Nanobody design against a DUF1905 domain-containing protein

The target is a DUF1905 domain-containing protein from an unclassified Cryobacterium.

Target sequence: MPRFTTNLLQNGNNVGIVIPDAVVAELGGGDAVEVTIVRDDEPREVEVPPTLALALAEDSDATAAWNRLSYSRRKEYARAIADAKGDDTRARRVGKTIADLRGVS

Starting nanobody, numbered sequentially rather than by an antibody scheme: QVQLQESGGGLVQAGGSLRLSCAVSGIAVSLAWNYWYRQAPGKQRELVAIIDKGGETAYADSAKGRFTISRDNTKNTVYLQMDNLKPEDTAVYYCNARRRGRQYWGQGTQVTVSS

Backbone model:
Amino acid sequence: MPRFTTNLLQNGNNVGIVIPDAVVAELGGGDAVEVTIVRDDEPREVEVPPTLALALAEDSDATAAWNRLSYSRRKEYARAIADAKGDDTRARRVGKTIADLRGVS
Amino acid sequence: QVQLQESGGGLVQAGGSLRLSCAVSGIAVSLAWNYWYRQAPGKQRELVAIIDKGGETAYADSAKGRFTISRDNTKNTVYLQMDNLKPEDTAVYYCNARRRGRQYWGQGTQVTVSS
Repeated sequence: MPRFTTNLLQNGNNVGIVIPDAVVAELGGGDAVEVTIVRDDEPREVEVPPTLALALAEDSDATAAWNRLSYSRRKEYARAIADAKGDDTRARRVGKTIADLRGVS
Repeated sequence: QVQLQESGGGLVQAGGSLRLSCAVSGIAVSLAWNYWYRQAPGKQRELVAIIDKGGETAYADSAKGRFTISRDNTKNTVYLQMDNLKPEDTAVYYCNARRRGRQYWGQGTQVTVSS
């Protein structure tokens, strides 16, 4: 089942969407289709690497500070940990993140 | 409707092994973050193991080297293999799934490790 995200387009009193060419090719033009449309209201949630998630779960003060961060700040921390080139580097970045959150660095 | 059901708990002697299962319905385990927690009498619940959507895992220090989280997409089930069990592992074990900002909990399964 193909899925894509697009914007609603206004054309006078009508509203529509444009189906990408790749989706049309997959479905086969000319056939009847069932379309499901939902608002893209997915929560802005950062995917936290498991090592950071574990560290936060063990430190309630750090978790509270984490939840007060902006989306972009959480994403920066998570990305830095996900990009680590080895377990030692990842552990150091998790430790630095926790220290920053507790305001002790 | 999302439901999680743990099984595989029981009584085992120290040094033994158990494999916990968490049967999931209503969501695909491959699209969720999956967790195992445990809670011993009189203690706070603690996170034991995580597996993310991409299959990356992490373990609490008390579990490293002894416990393994995994999942089977064909059975839509998450597992916790527990080896070299110790009396301090005695607890109720809970599976948890997180998807789209929502968390879902199982009812728990008792694990008792005798000396």

All structures and all effects on binding are computed, not measured.

1. K53A+Y59H+R100F removes positive charges from the binder's CDR2 and CDR3 loops and replaces a CDR2 tyrosine. The parent sequence, here the starting nanobody, has no reliable pose, so its contacts are unknown. The prediction lists the effect on binding as unfavorable. The mutant also lacks a reliable pose and is dropped.

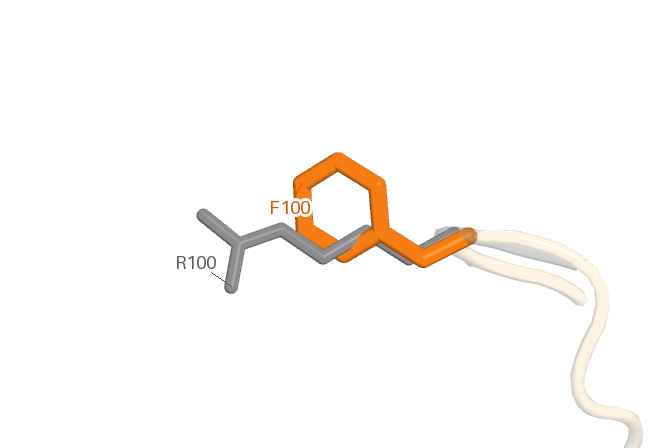
R100F, with no target residue near enough to draw; close-ups show old side chains in gray, new ones in orange and target residues in blue. The close-ups each come from a single predicted structure, whose polar contacts are dashed; the text counts only contacts that most of the models share.

2. D52S+R98L+R100K neutralizes Asp52 in CDR2 and replaces two CDR3 arginines, all without known partners. It is predicted to impair binding. Lysine keeps the charge at position 100, but no dependable interface emerges, and the parent sequence stays.

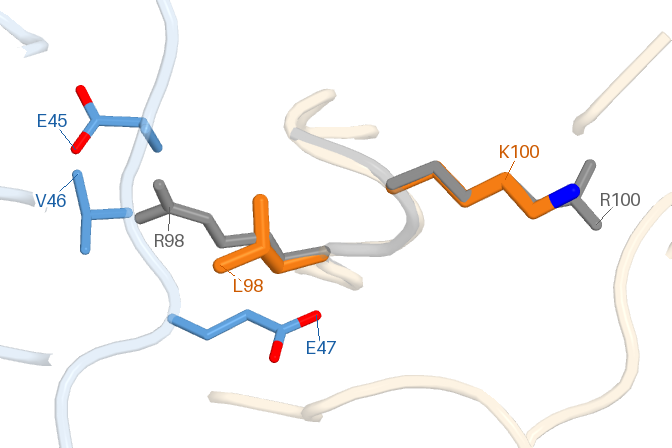
R98L+R100K beside target Glu45, Val46 and Glu47.

3. I50F+A58D puts an aromatic ring and an acid into CDR2, where the contacts of Ile50 and Ala58 are undefined. If it is applied, binding is expected to go down. The mutant's placement is too uncertain to explain why, and it is set aside.

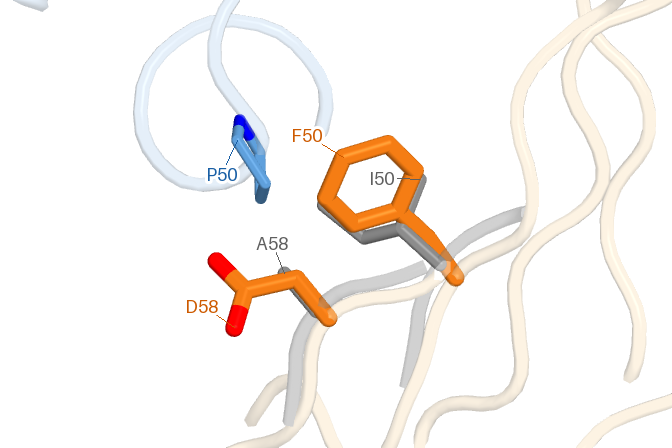
I50F+A58D with target Pro50.

4. K53L+T57S+R100Y trades two basic residues for uncharged ones and trims Thr57 in CDR2, none with established contacts. Its computed effect on binding is unfavorable. Docking remains unresolved, and the mutations are not kept.

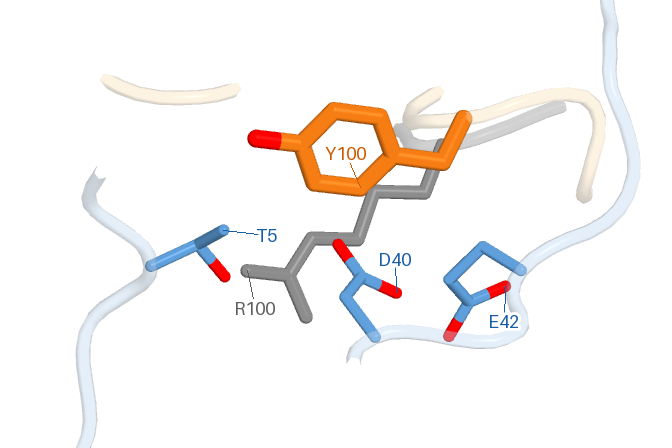
R100Y near target Thr5, Asp40 and Glu42.

5. D52M+R100S removes an acid from CDR2 and a base from CDR3, neither with a known partner. It probably impairs binding, according to the prediction. No credible pose supplies a reason, and the parent sequence stands.

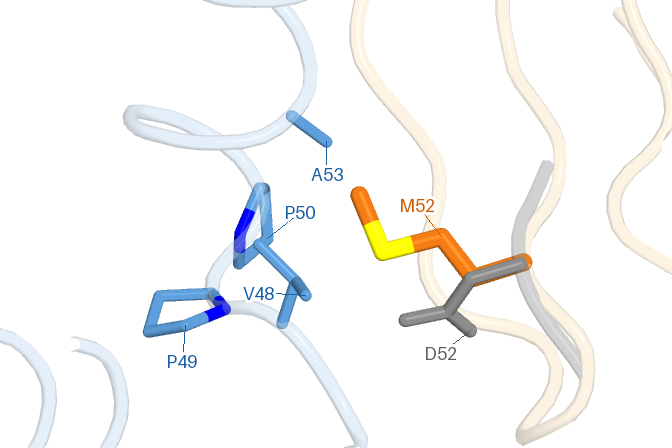
D52M beside target Val48, Pro49, Pro50 and Ala53.

6. E56V+A58T places beta-branched side chains at two CDR2 positions whose contacts are undetermined. With this pair applied, predicted binding falls. The complex is again too uncertain to interpret, and the pair is dropped.

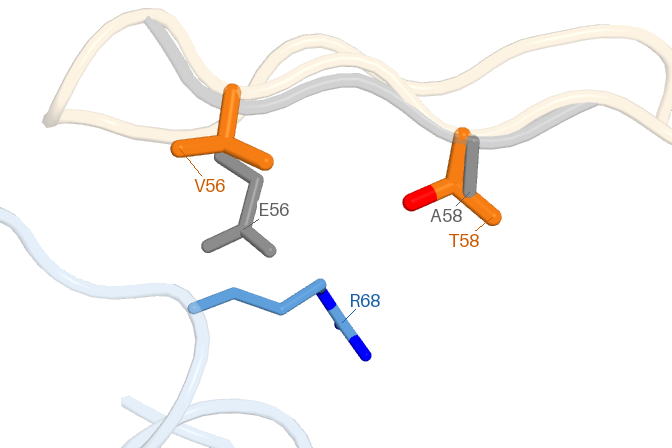
E56V+A58T with target Arg68.

7. I50W+E56V enlarges Ile50 and removes the charge of Glu56, CDR2 residues with no assigned contacts. The modelled effect on binding is unfavorable. The mutant finds no convincing position on the target and is discarded.

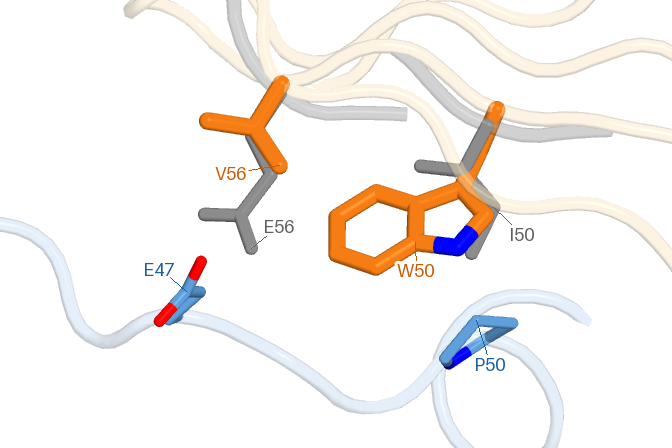
I50W+E56V near target Glu47 and Pro50.

8. I50L+Y59F moves a methyl branch and removes a hydroxyl in CDR2, again at residues without known partners. The pair is predicted to weaken binding. There is no trustworthy interface to explain this, and the parent sequence is unchanged.

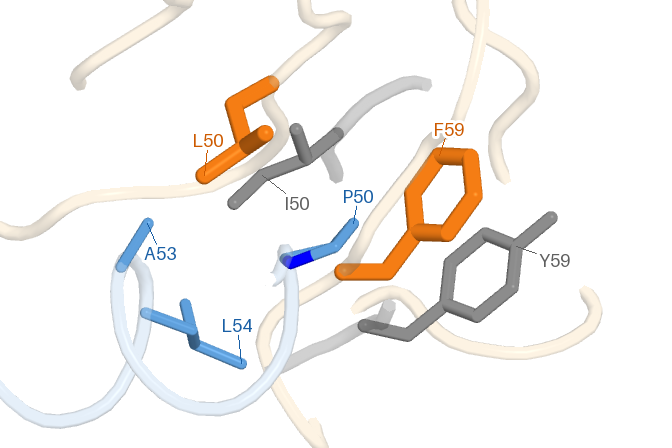
I50L+Y59F with target Pro50, Ala53 and Leu54.

9. W33V+I50V shrinks Trp33 in CDR1 and Ile50 in CDR2, whose contacts are likewise undefined. If it is applied, binding is expected to rise sharply. A reliable pose appears, with binder Val33 against target Glu47 and binder Val50 against target Pro50. Smaller side chains may let the surfaces close together, although neither mutation can be credited alone. This mutant becomes the parent sequence.

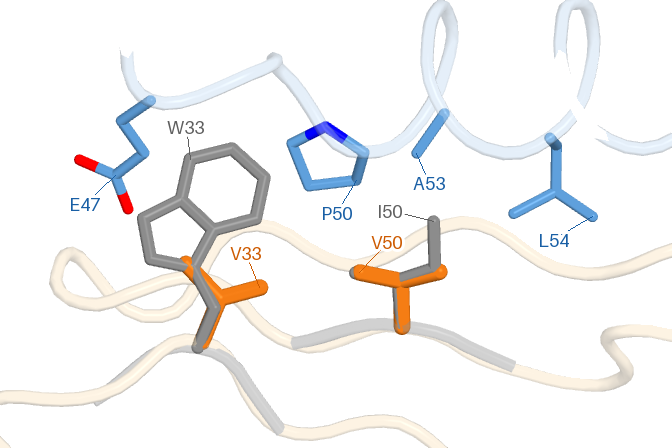
W33V+I50V with target Glu47, Pro50, Ala53 and Leu54.

10. T57H+R98F+G101N alters CDR2 and CDR3. Binder Thr57 grazes target Pro50, while target Glu45 receives packing and a salt bridge from binder Arg98 and a backbone hydrogen bond from binder Gly101. The predicted effect on binding is strongly unfavorable. The pose becomes unreliable, plausibly because both partners of Glu45 change at once, and the mutant is dropped.

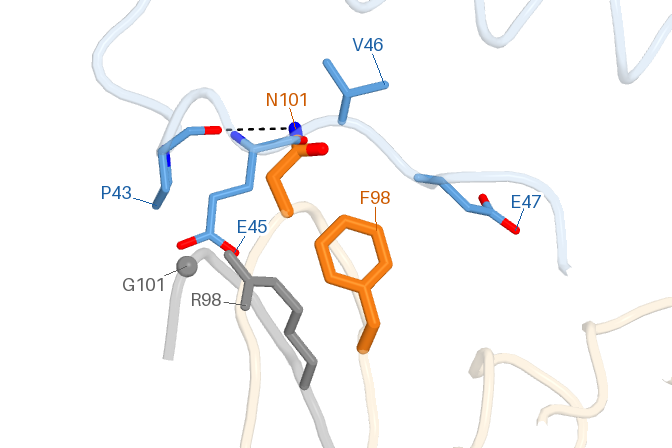
R98F+G101N beside target Pro43, Glu45, Val46 and Glu47.

11. D52A+A58G+Y59L reduces three CDR2 side chains. Binder Asp52 rests on target Pro50, close to the like charge of Glu47. Binder Ala58 sits against target Pro50, Thr51 and Leu54, and binder Tyr59 brushes that leucine. The combination is predicted to improve binding. Ala52 still meets target Pro50, while Gly58 and Leu59 make only light contact. Relief of repulsion from target Glu47 is a plausible cause, though it is not isolated, and removing Asp52 does not rescue mutants 2 and 5, which retain Trp33 and Ile50. All three mutations carry forward.

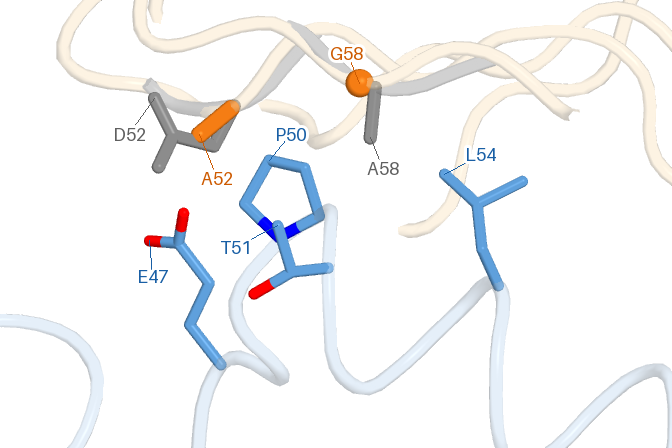
D52A+A58G with target Glu47, Pro50, Thr51 and Leu54.

12. A28T+G54S adds hydroxyl groups to CDR1 and CDR2. Binder Ala28 just reaches target Thr5 and Thr6, and binder Gly54 has no consistent partner. With the pair applied, computed binding goes up. Neither new residue touches the target consistently, so contacts do not explain the gain. Both join the parent sequence.

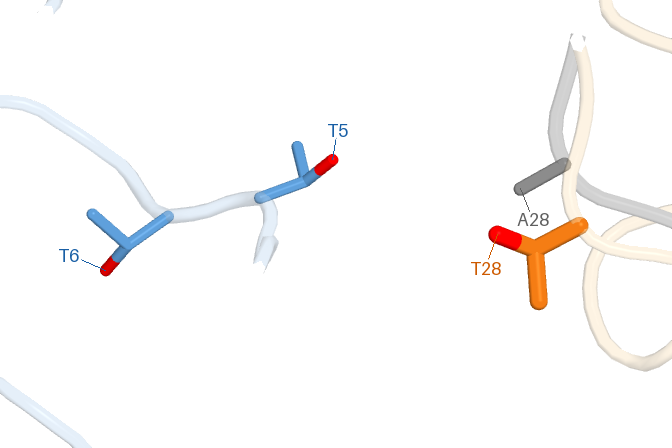
A28T near target Thr5 and Thr6.

13. V50I+R98L changes binder Val50, which lies against target Pro50 and Leu54, and binder Arg98, which pairs with target Glu45. The prediction rates the effect on binding as highly unfavorable. Binder Ile50 gains contact with target Ala53, but the binder's framework Leu47 loses its packing there, and Leu98 hardly reaches target Glu45. The missing salt bridge, crowding from the extra methyl group, or both could be responsible. The parent sequence stays.

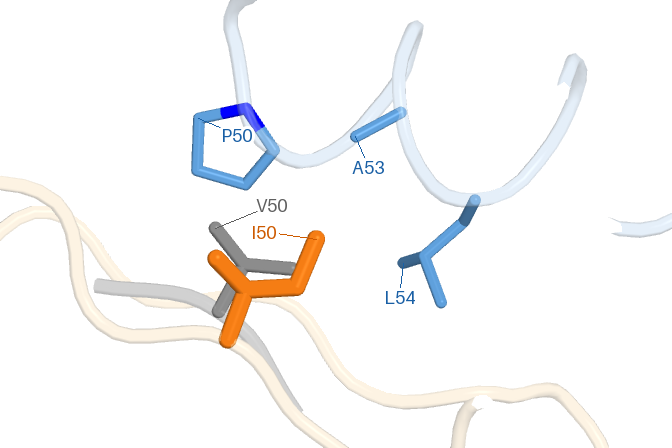
V50I with target Pro50, Ala53 and Leu54.

14. V33I+R100Y replaces binder Val33, which rests on target Glu47, and binder Arg100, which forms salt bridges with target Asp40 and Glu42. It is predicted to impair binding severely. The binder shifts: Ile33 still meets target Glu47, but Tyr100 lies against target Arg3. Neutral tyrosine cannot replace the salt bridges, which likely contributes, though added bulk at position 33 may matter too. Neither mutation is kept.

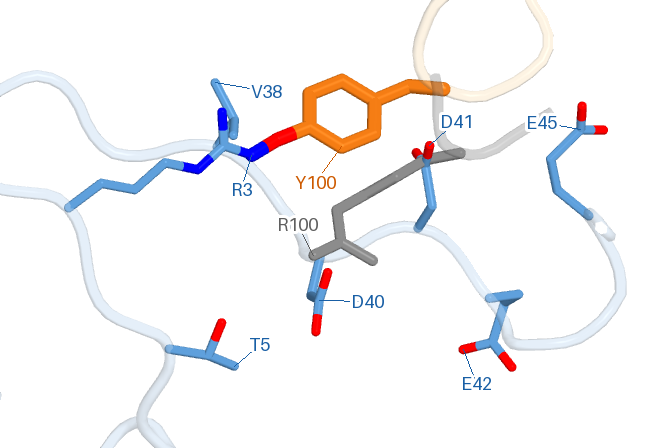
R100Y among target residues including Arg3, Asp40 and Glu42.

15. T57V+R98F makes two binder positions hydrophobic: Thr57, at the edge of target Pro50, and Arg98, the partner of target Glu45. If it is applied, binding is expected to drop steeply. Val57 keeps the light contact and Phe98 lies against the glutamate, but without a charge to pair with it. Salt bridges from binder Glu56 to target Arg90 and from binder Arg100 to target Glu42 also disappear. This suggests that packing alone cannot replace Arg98, and the mutant is set aside.

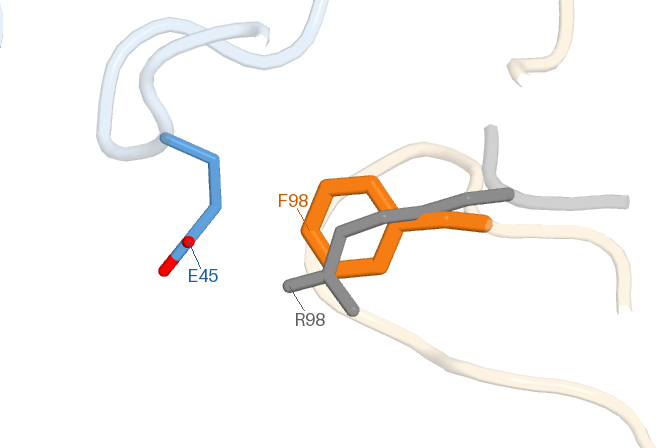
R98F beside target Glu45.

16. V50D+K53R changes two CDR2 residues. Binder Val50 contacts target Pro50 and Leu54, and binder Lys53 lies along target Glu47 and makes a backbone hydrogen bond to it. The computed effect on binding is strongly unfavorable. No reliable pose remains. Placing an acid against a nonpolar patch is the likelier cause, although K53R is not tested separately. The parent sequence is retained.

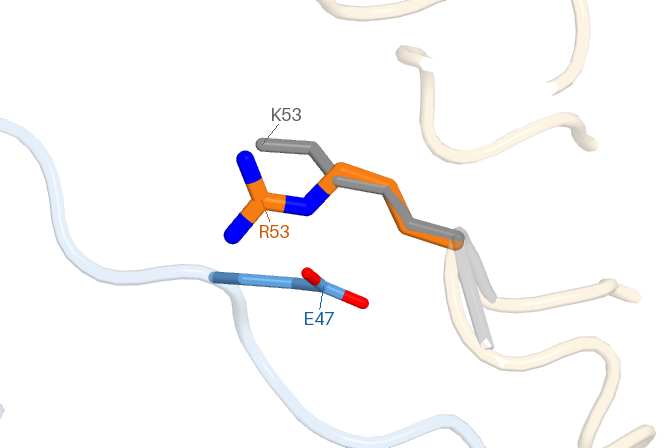
K53R overlaid on the pose of the parent sequence, with target Glu47.

The best design is mutant 12, carrying A28T+W33V+I50V+D52A+G54S+A58G+Y59L. Its interface is modelled with confidence, and its predicted binding is far better than that of the starting nanobody.

Final sequence: QVQLQESGGGLVQAGGSLRLSCAVSGITVSLAVNYWYRQAPGKQRELVAVIAKSGETGLADSAKGRFTISRDNTKNTVYLQMDNLKPEDTAVYYCNARRRGRQYWGQGTQVTVSS

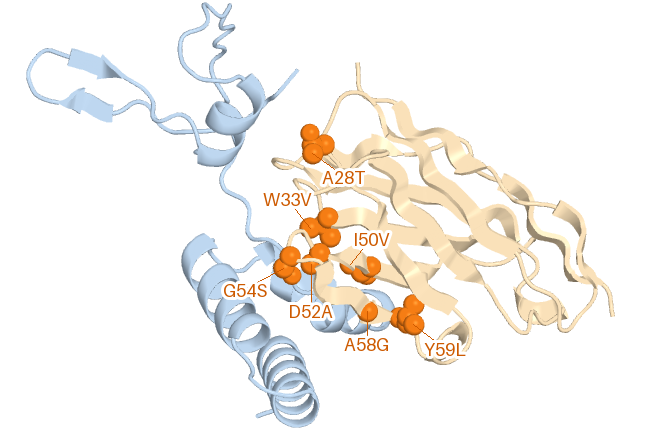
The final complex, with the target pale blue, the binder pale orange and side chains that differ from the start as orange spheres.

Along the target's acidic loop, the predictions favor positive charge from the binder. Arg98 pairs with target Glu45, and Arg100 with target Asp40 and Glu42. Binder Gly101 and Lys53 add backbone hydrogen bonds to target Glu45 and Glu47, respectively, and a compact valine at binder position 33 also rests on Glu47.

At the target's helical patch of Pro50, Ala53, Leu54 and Ala57, the predictions favor modest nonpolar side chains, supplied by binder Val50, Ala52 and framework Leu47. An acid suits binder position 56, where glutamate reaches target Arg90.

The predictions argue against replacing binder Arg98 or Arg100 with hydrophobic or aromatic residues, exceeding valine's size at binder positions 33 and 50, and placing acids at binder positions 50 and 52. Every mutant combines several mutations, so each of these preferences remains an inference.